User: The target is an integrase DNA-binding domain-containing protein from Gammaproteobacteria, possibly just one domain of it. What site does it offer this 66-residue minibinder?

Target: MKRSEIKRRPLADTVLATLEPEATAYRELDGNGLYFRVKPNGSKSWELHYKKPDGKWSWLGLGGYGTGDHQLTGAQARQEAAKLRSDSSGGS

Starting binder: MSEEERMERIAKEVLENPEKFRGYSAETLQAIADAMGDVLEENGYYSRAIIDADSILYDILDEIEQ

Reply: The site lies mostly on strands, where target Y35, W57 and W59 sit among basic R27, R37 and K51. The binder faces it with helix 3, helix 4 and their connecting loop. All structures and binding outcomes here are computed, not measured.

User: Is the interaction likely to be reinforced by the binder replacements R48->H + S55->E + D59->Y?

Reply: No, it is predicted to be greatly undermined. These helix 4 replacements remove salt bridges to target E28, R27 and R37 and alter a hydrogen-bond partner of target R27. The variant has no reliable placement, so its new contacts are unknown.

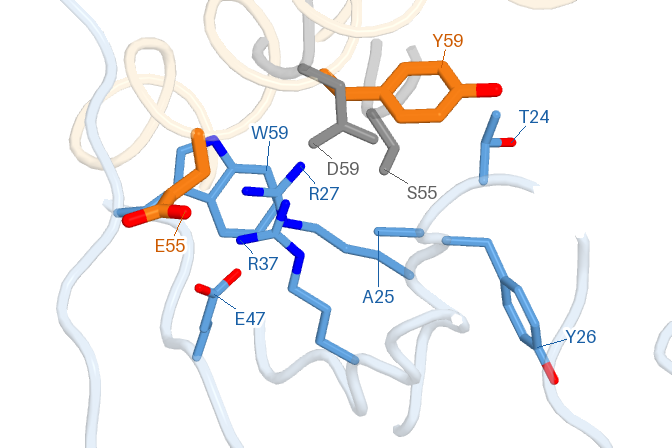
S55->E + D59->Y overlaid on the earlier pose near target R27 and R37, with old side chains gray, new ones orange and target residues blue. Each close-up shows one of several predicted models, with close polar atoms joined by dashes; the discussion ignores those that don't recur across predictions.

User: Good or bad for binding: D52->E?

Reply: Neither, as modelled. On helix 4, aspartate pairs with target R3 but lies near the negative target E28. Glutamate holds no lasting contact, so losing an attraction and a repulsion may cancel out.

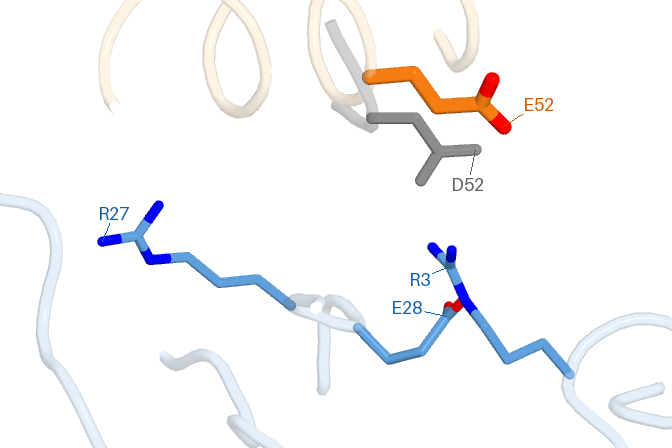
D52->E beside target R3 and E28.

User: What is the binding consequence of E41->Y?

Reply: None, by prediction. Both side chains rest against target W57 from the binder's loop, and the ring adds no evident benefit. The starting binder remains the working design.

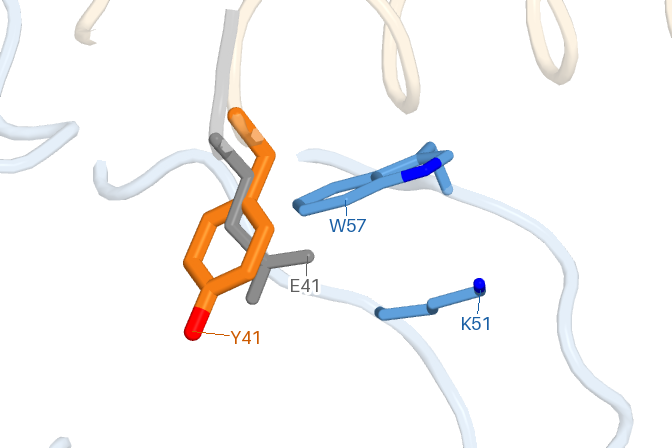
E41->Y beside target K51 and W57.

User: Does G37->W + R48->H + D59->N make the binder less effective?

Reply: Yes, far less in the prediction, with no dependable pose. G37 on helix 3 grazes target H49 and W57, where tryptophan may not fit. The other replacements remove charges that pair with target E28, R27 and R37.

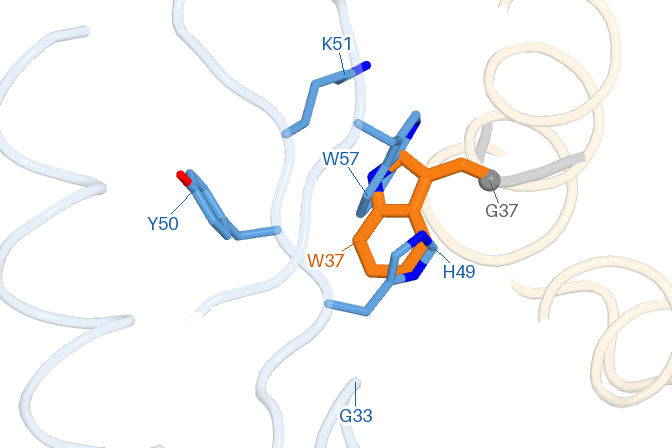
G37->W overlaid on the earlier pose near target H49 and W57.

User: Is D38->E likely to reinforce the interaction?

Reply: No, it is expected to undermine it. D38 on helix 3 forms a salt bridge with target K51 and a hydrogen bond to target W57. Glutamate keeps the charge, yet the variant cannot be placed reliably, suggesting that length matters here.

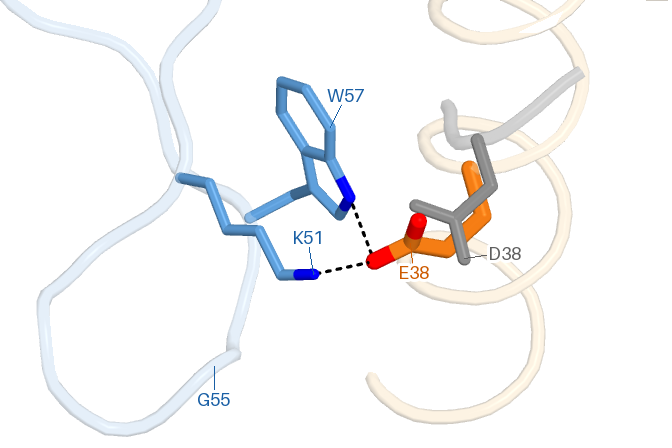
D38->E beside target K51 and W57.

User: Good or bad for binding: A33->I + Y45->P + S55->T?

Reply: Good, by prediction, and this becomes the working design. Proline in the loop gives up tyrosine's contacts with target L29, G33, Y35 and H49. I33 on helix 3 makes no lasting contact, and T55 keeps a hydrogen bond to target R27. The benefit may be indirect, since binder I51 now meets target W59 and binder D54 pairs with target R27.

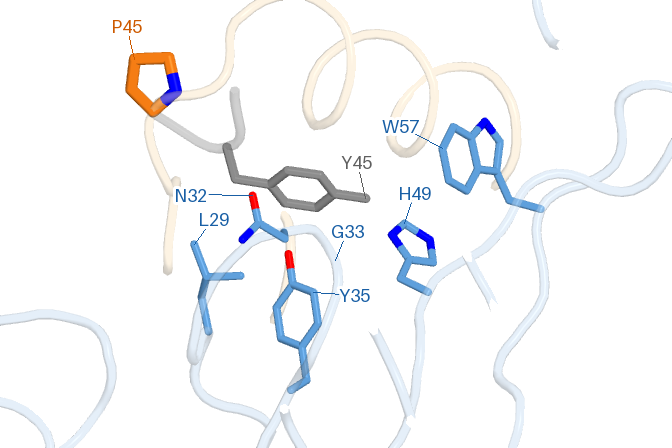
Y45->P beside target L29, Y35 and H49.

User: What follows for binding from Q30->I + I51->S + D54->M?

Reply: Decline, predicted to be large. Serine offers little to replace the nonpolar contact of I51 on helix 4 with target Y35 and W59. Methionine cannot keep the salt bridge to target R27, and Q30, which lies against target K56, also changes. The resulting pose is uncertain.

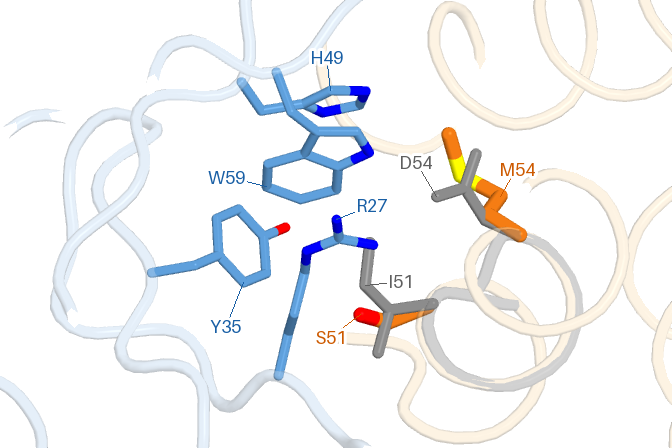
I51->S + D54->M overlaid on the earlier pose near target R27, Y35 and W59.

User: Does Y46->R render the binder less effective?

Reply: No, it is modelled as more effective and is carried forward. This helix 4 tyrosine touches target R9, L29 and Y35 and hydrogen-bonds to target R27 and E28, whereas arginine has no steady partner. Binder L40 and P45 gain contacts with target H49 and R9, but binder D54 loses its salt bridge. The contacts do not readily explain the gain.

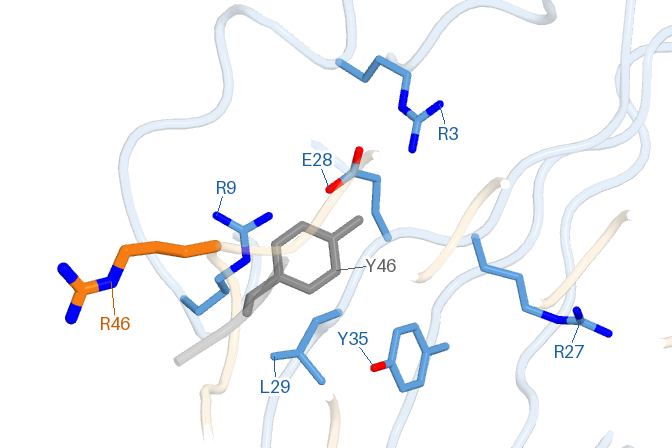
Y46->R beside target R9, E28, L29 and Y35.

User: Is the interaction likely to be reinforced by S47->A + D54->N + Y58->T?

Reply: Yes, greatly, according to the prediction, making this the working design. On helix 4, position 47 still has no steady partner, N54 keeps the hydrogen bond to target W59, and T58 only brushes that ring where tyrosine leans on it. Binder Q30 gains a hydrogen bond to the target W57 backbone, and binder E42 reaches target L29 and N32. A smaller residue at 58 may let the binder settle differently, though no replacement is isolated.

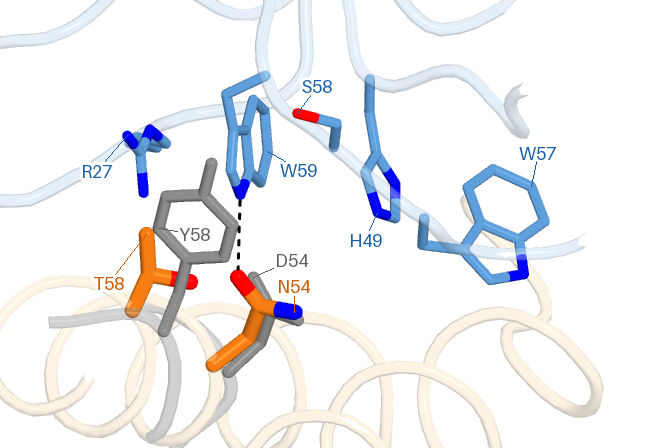
D54->N + Y58->T beside target S58 and W59.

User: Good or bad for binding: G37->W + D38->W + D52->V?

Reply: Very bad, as computed, and no trustworthy pose emerges. The acidic partners of target K51 and R3 disappear, while two bulky rings on helix 3 probably crowd target W57.

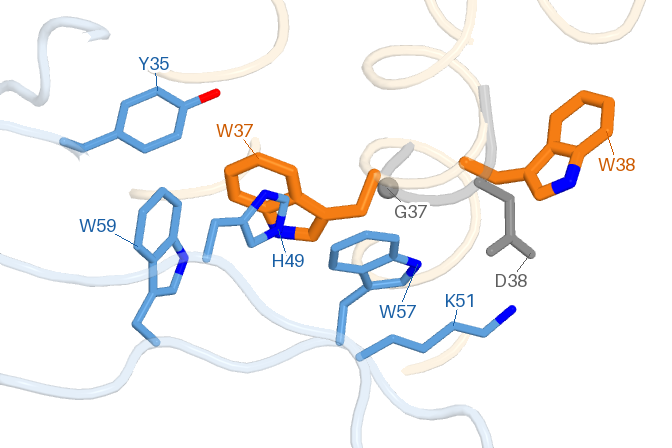
G37->W + D38->W overlaid on the earlier pose near target H49, K51 and W57.

User: Describe the effect of E42->D + N43->D + I51->N.

Reply: Decline, and a steep predicted one. In the loop, the shorter D42 still bonds to the backbone of target N32 but not G33, and D43 only skims target R9. N51 bonds to the target R27 backbone but leaves target W59, perhaps a poor exchange for nonpolar packing.

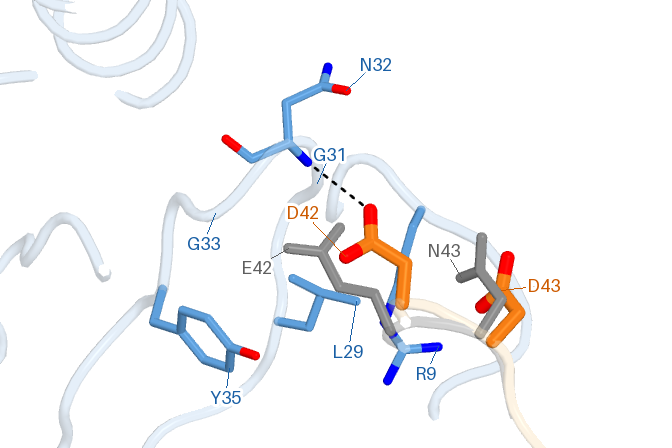
E42->D + N43->D beside target R9, N32 and G33.

User: Does E42->A + I51->V + T58->Q make the binder less effective?

Reply: Yes, predicted binding is weaker. Alanine cannot make glutamate's hydrogen bonds to the target N32 and G33 backbone, and valine touches target R27 and Y35 but misses W59. Q58 does reach target W59, apparently without compensating.

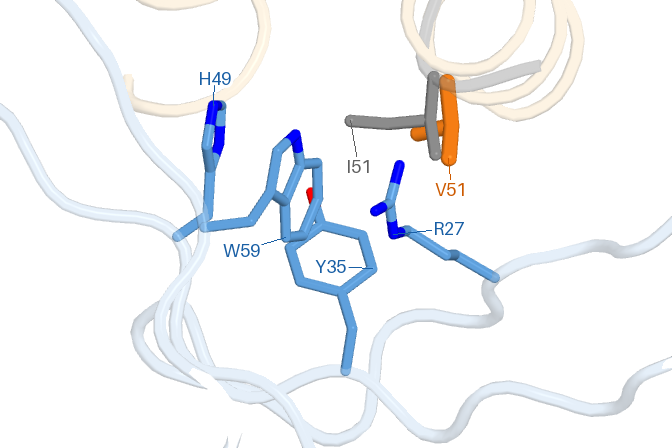
I51->V beside target R27, Y35 and W59.

User: Is I33->A + N54->D + T58->H likely to reinforce the interaction?

Reply: No, it is predicted to undermine it badly. Position 33 loses a faint contact with target W57, D54 retains the hydrogen bond to target W59, and H58 lies against that ring. These modest changes do not explain so large a drop.

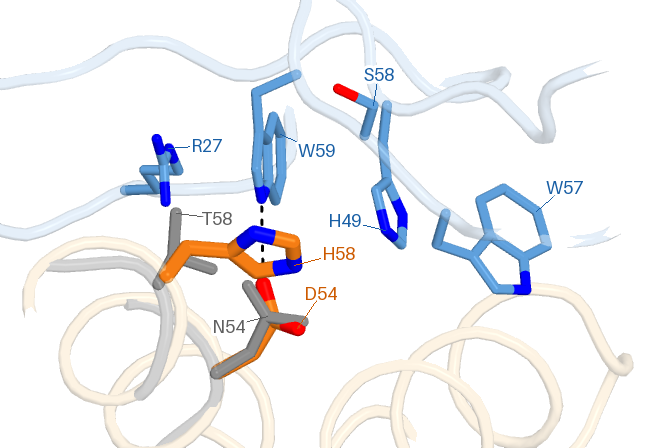
N54->D + T58->H beside target W57 and W59.

User: Good or bad for binding: I51->W?

Reply: Very bad, in the model. Isoleucine fits against target Y35 and W59. Tryptophan keeps target Y35 but trades W59 for R27, E28 and L29, while binder Q30 and E42 each lose a bond to the target backbone. The large ring probably disturbs the wider fit.

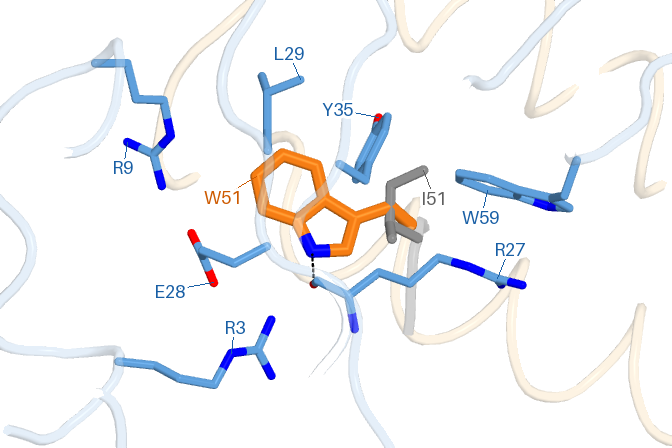
I51->W beside target L29, Y35 and W59.

User: What verdict sums up D34->I + N54->E + T58->M for binding?

Reply: Decline, computed to be severe. On helix 3, I34 touches target W57 but lacks aspartate's hydrogen bond to its backbone. The binder shifts, with E54 and M58 meeting target Y35 instead of W59, and binder D38 loses its hold on target K51 and W57.

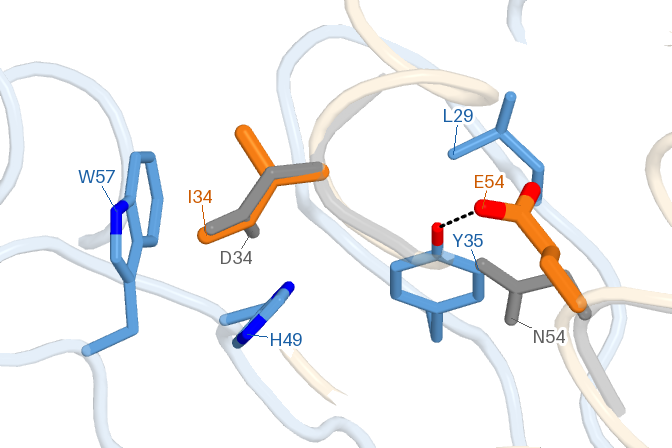
D34->I + N54->E near target Y35 and W57, with the old binder overlaid on the new pose.

User: Does G37->V + E42->F + N43->H render the binder less effective?

Reply: Yes, expected binding is far weaker, and the placement is unclear. Valine adds bulk close to target H49 and W57, and phenylalanine cannot reproduce glutamate's hydrogen bonds to target N32 and G33. N43 has only marginal contacts to lose.

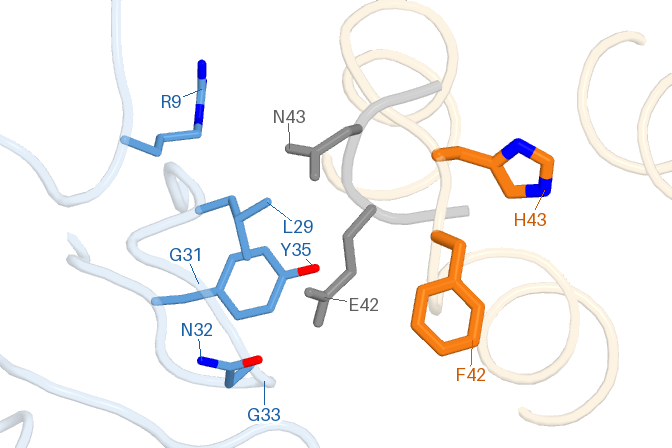
E42->F + N43->H overlaid on the earlier pose near target L29, N32 and G33.

User: Is the interaction likely to be reinforced by I33->L + D34->K + L40->Q?

Reply: No, it is modelled as strongly undermined. L33 grazes target W57 much as isoleucine does. K34 loses the bond to the target W57 backbone and may be repelled by target K56. Although Q40 in the loop gains hydrogen bonds to target Y35 and H49, binder Q30 and E42 lose theirs.

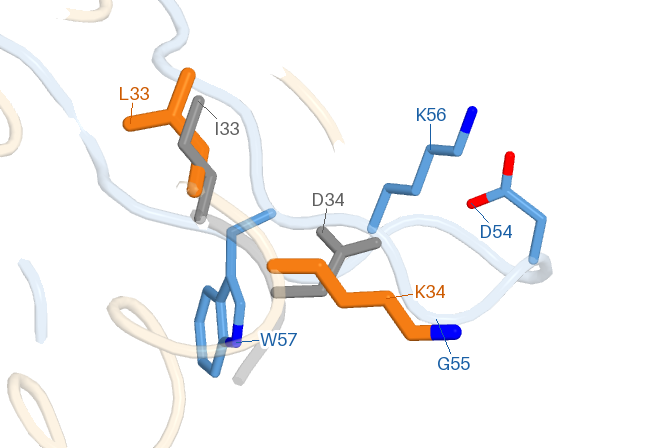
I33->L + D34->K beside target G55, K56 and W57.

User: Good or bad for binding: Q30->K + G37->L + D52->I?

Reply: Very bad, by prediction, with no credible pose. Possible causes are a positive charge on helix 3 near target K56, leucine crowding target H49 and W57, and the lost salt bridge to target R3.

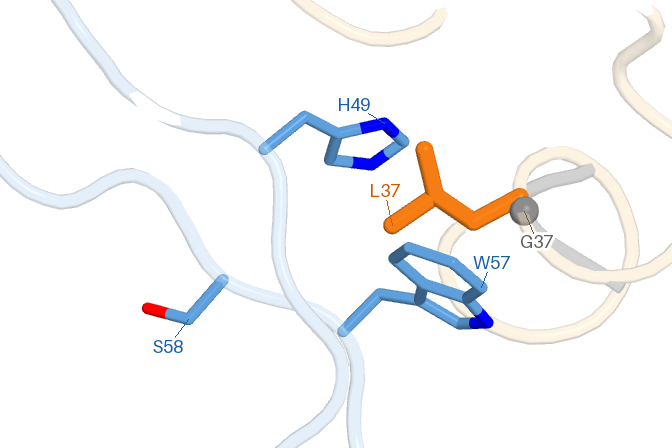
G37->L overlaid on the earlier pose near target H49 and W57.

User: What is the binding consequence of L40->I + N54->D + T58->Y?

Reply: Decline, a large one as modelled. I40 presses on target H49, D54 still bonds to target W59, and Y58 engages target S58 and W59. However, binder Q30 and E42 lose their bonds to target W57 and N32, suggesting that these local gains cost a better fit elsewhere.

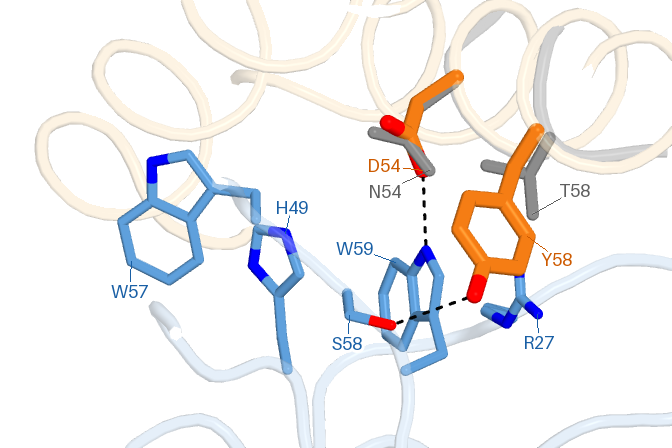
N54->D + T58->Y beside target S58 and W59.

User: Which design is best overall?

Reply: The working design carrying A33->I + Y45->P + Y46->R + S47->A + D54->N + S55->T + Y58->T. It is predicted to bind far better than the start, with a confidently modelled interface.

Its sequence: MSEEERMERIAKEVLENPEKFRGYSAETLQAIIDAMGDVLEENGPRARAIIDANTILTDILDEIEQ

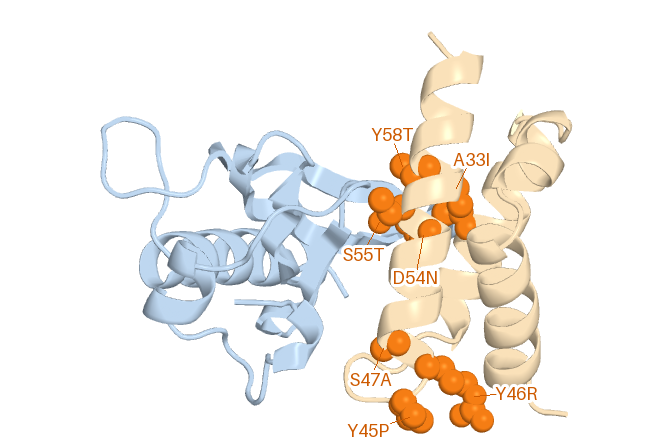
The final complex, with the target pale blue, the binder pale orange and side chains that differ from the start as orange spheres.

User: What does this target want from a binder?

Reply: The predictions favor a medium-sized nonpolar residue surrounded by well-placed polar groups. Binder I51 sits against target Y35 and W59. Tryptophan there does much worse, and variants containing smaller or polar replacements also fall behind.

On helix 3, they favor Q30 and D34 bonding to the target W57 backbone, and aspartate over glutamate at 38, facing target K51. In the loop, E42 has the reach to bond to the backbone of target N32 and G33. On helix 4, R48, D52 and D59 pair with target E28, R3 and R37 respectively, while N54 and T55 hydrogen-bond to target W59 and R27. Tyrosine at binder position 41 and glutamate at 52 are tolerated in the starting design.

The predictions disfavor enlarging binder G37 or T58, or stripping the acids that face the target's basic residues, though that evidence comes from combined replacements. Nor do they simply reward more contact, since every improving variant gives up a tyrosine that touches the target.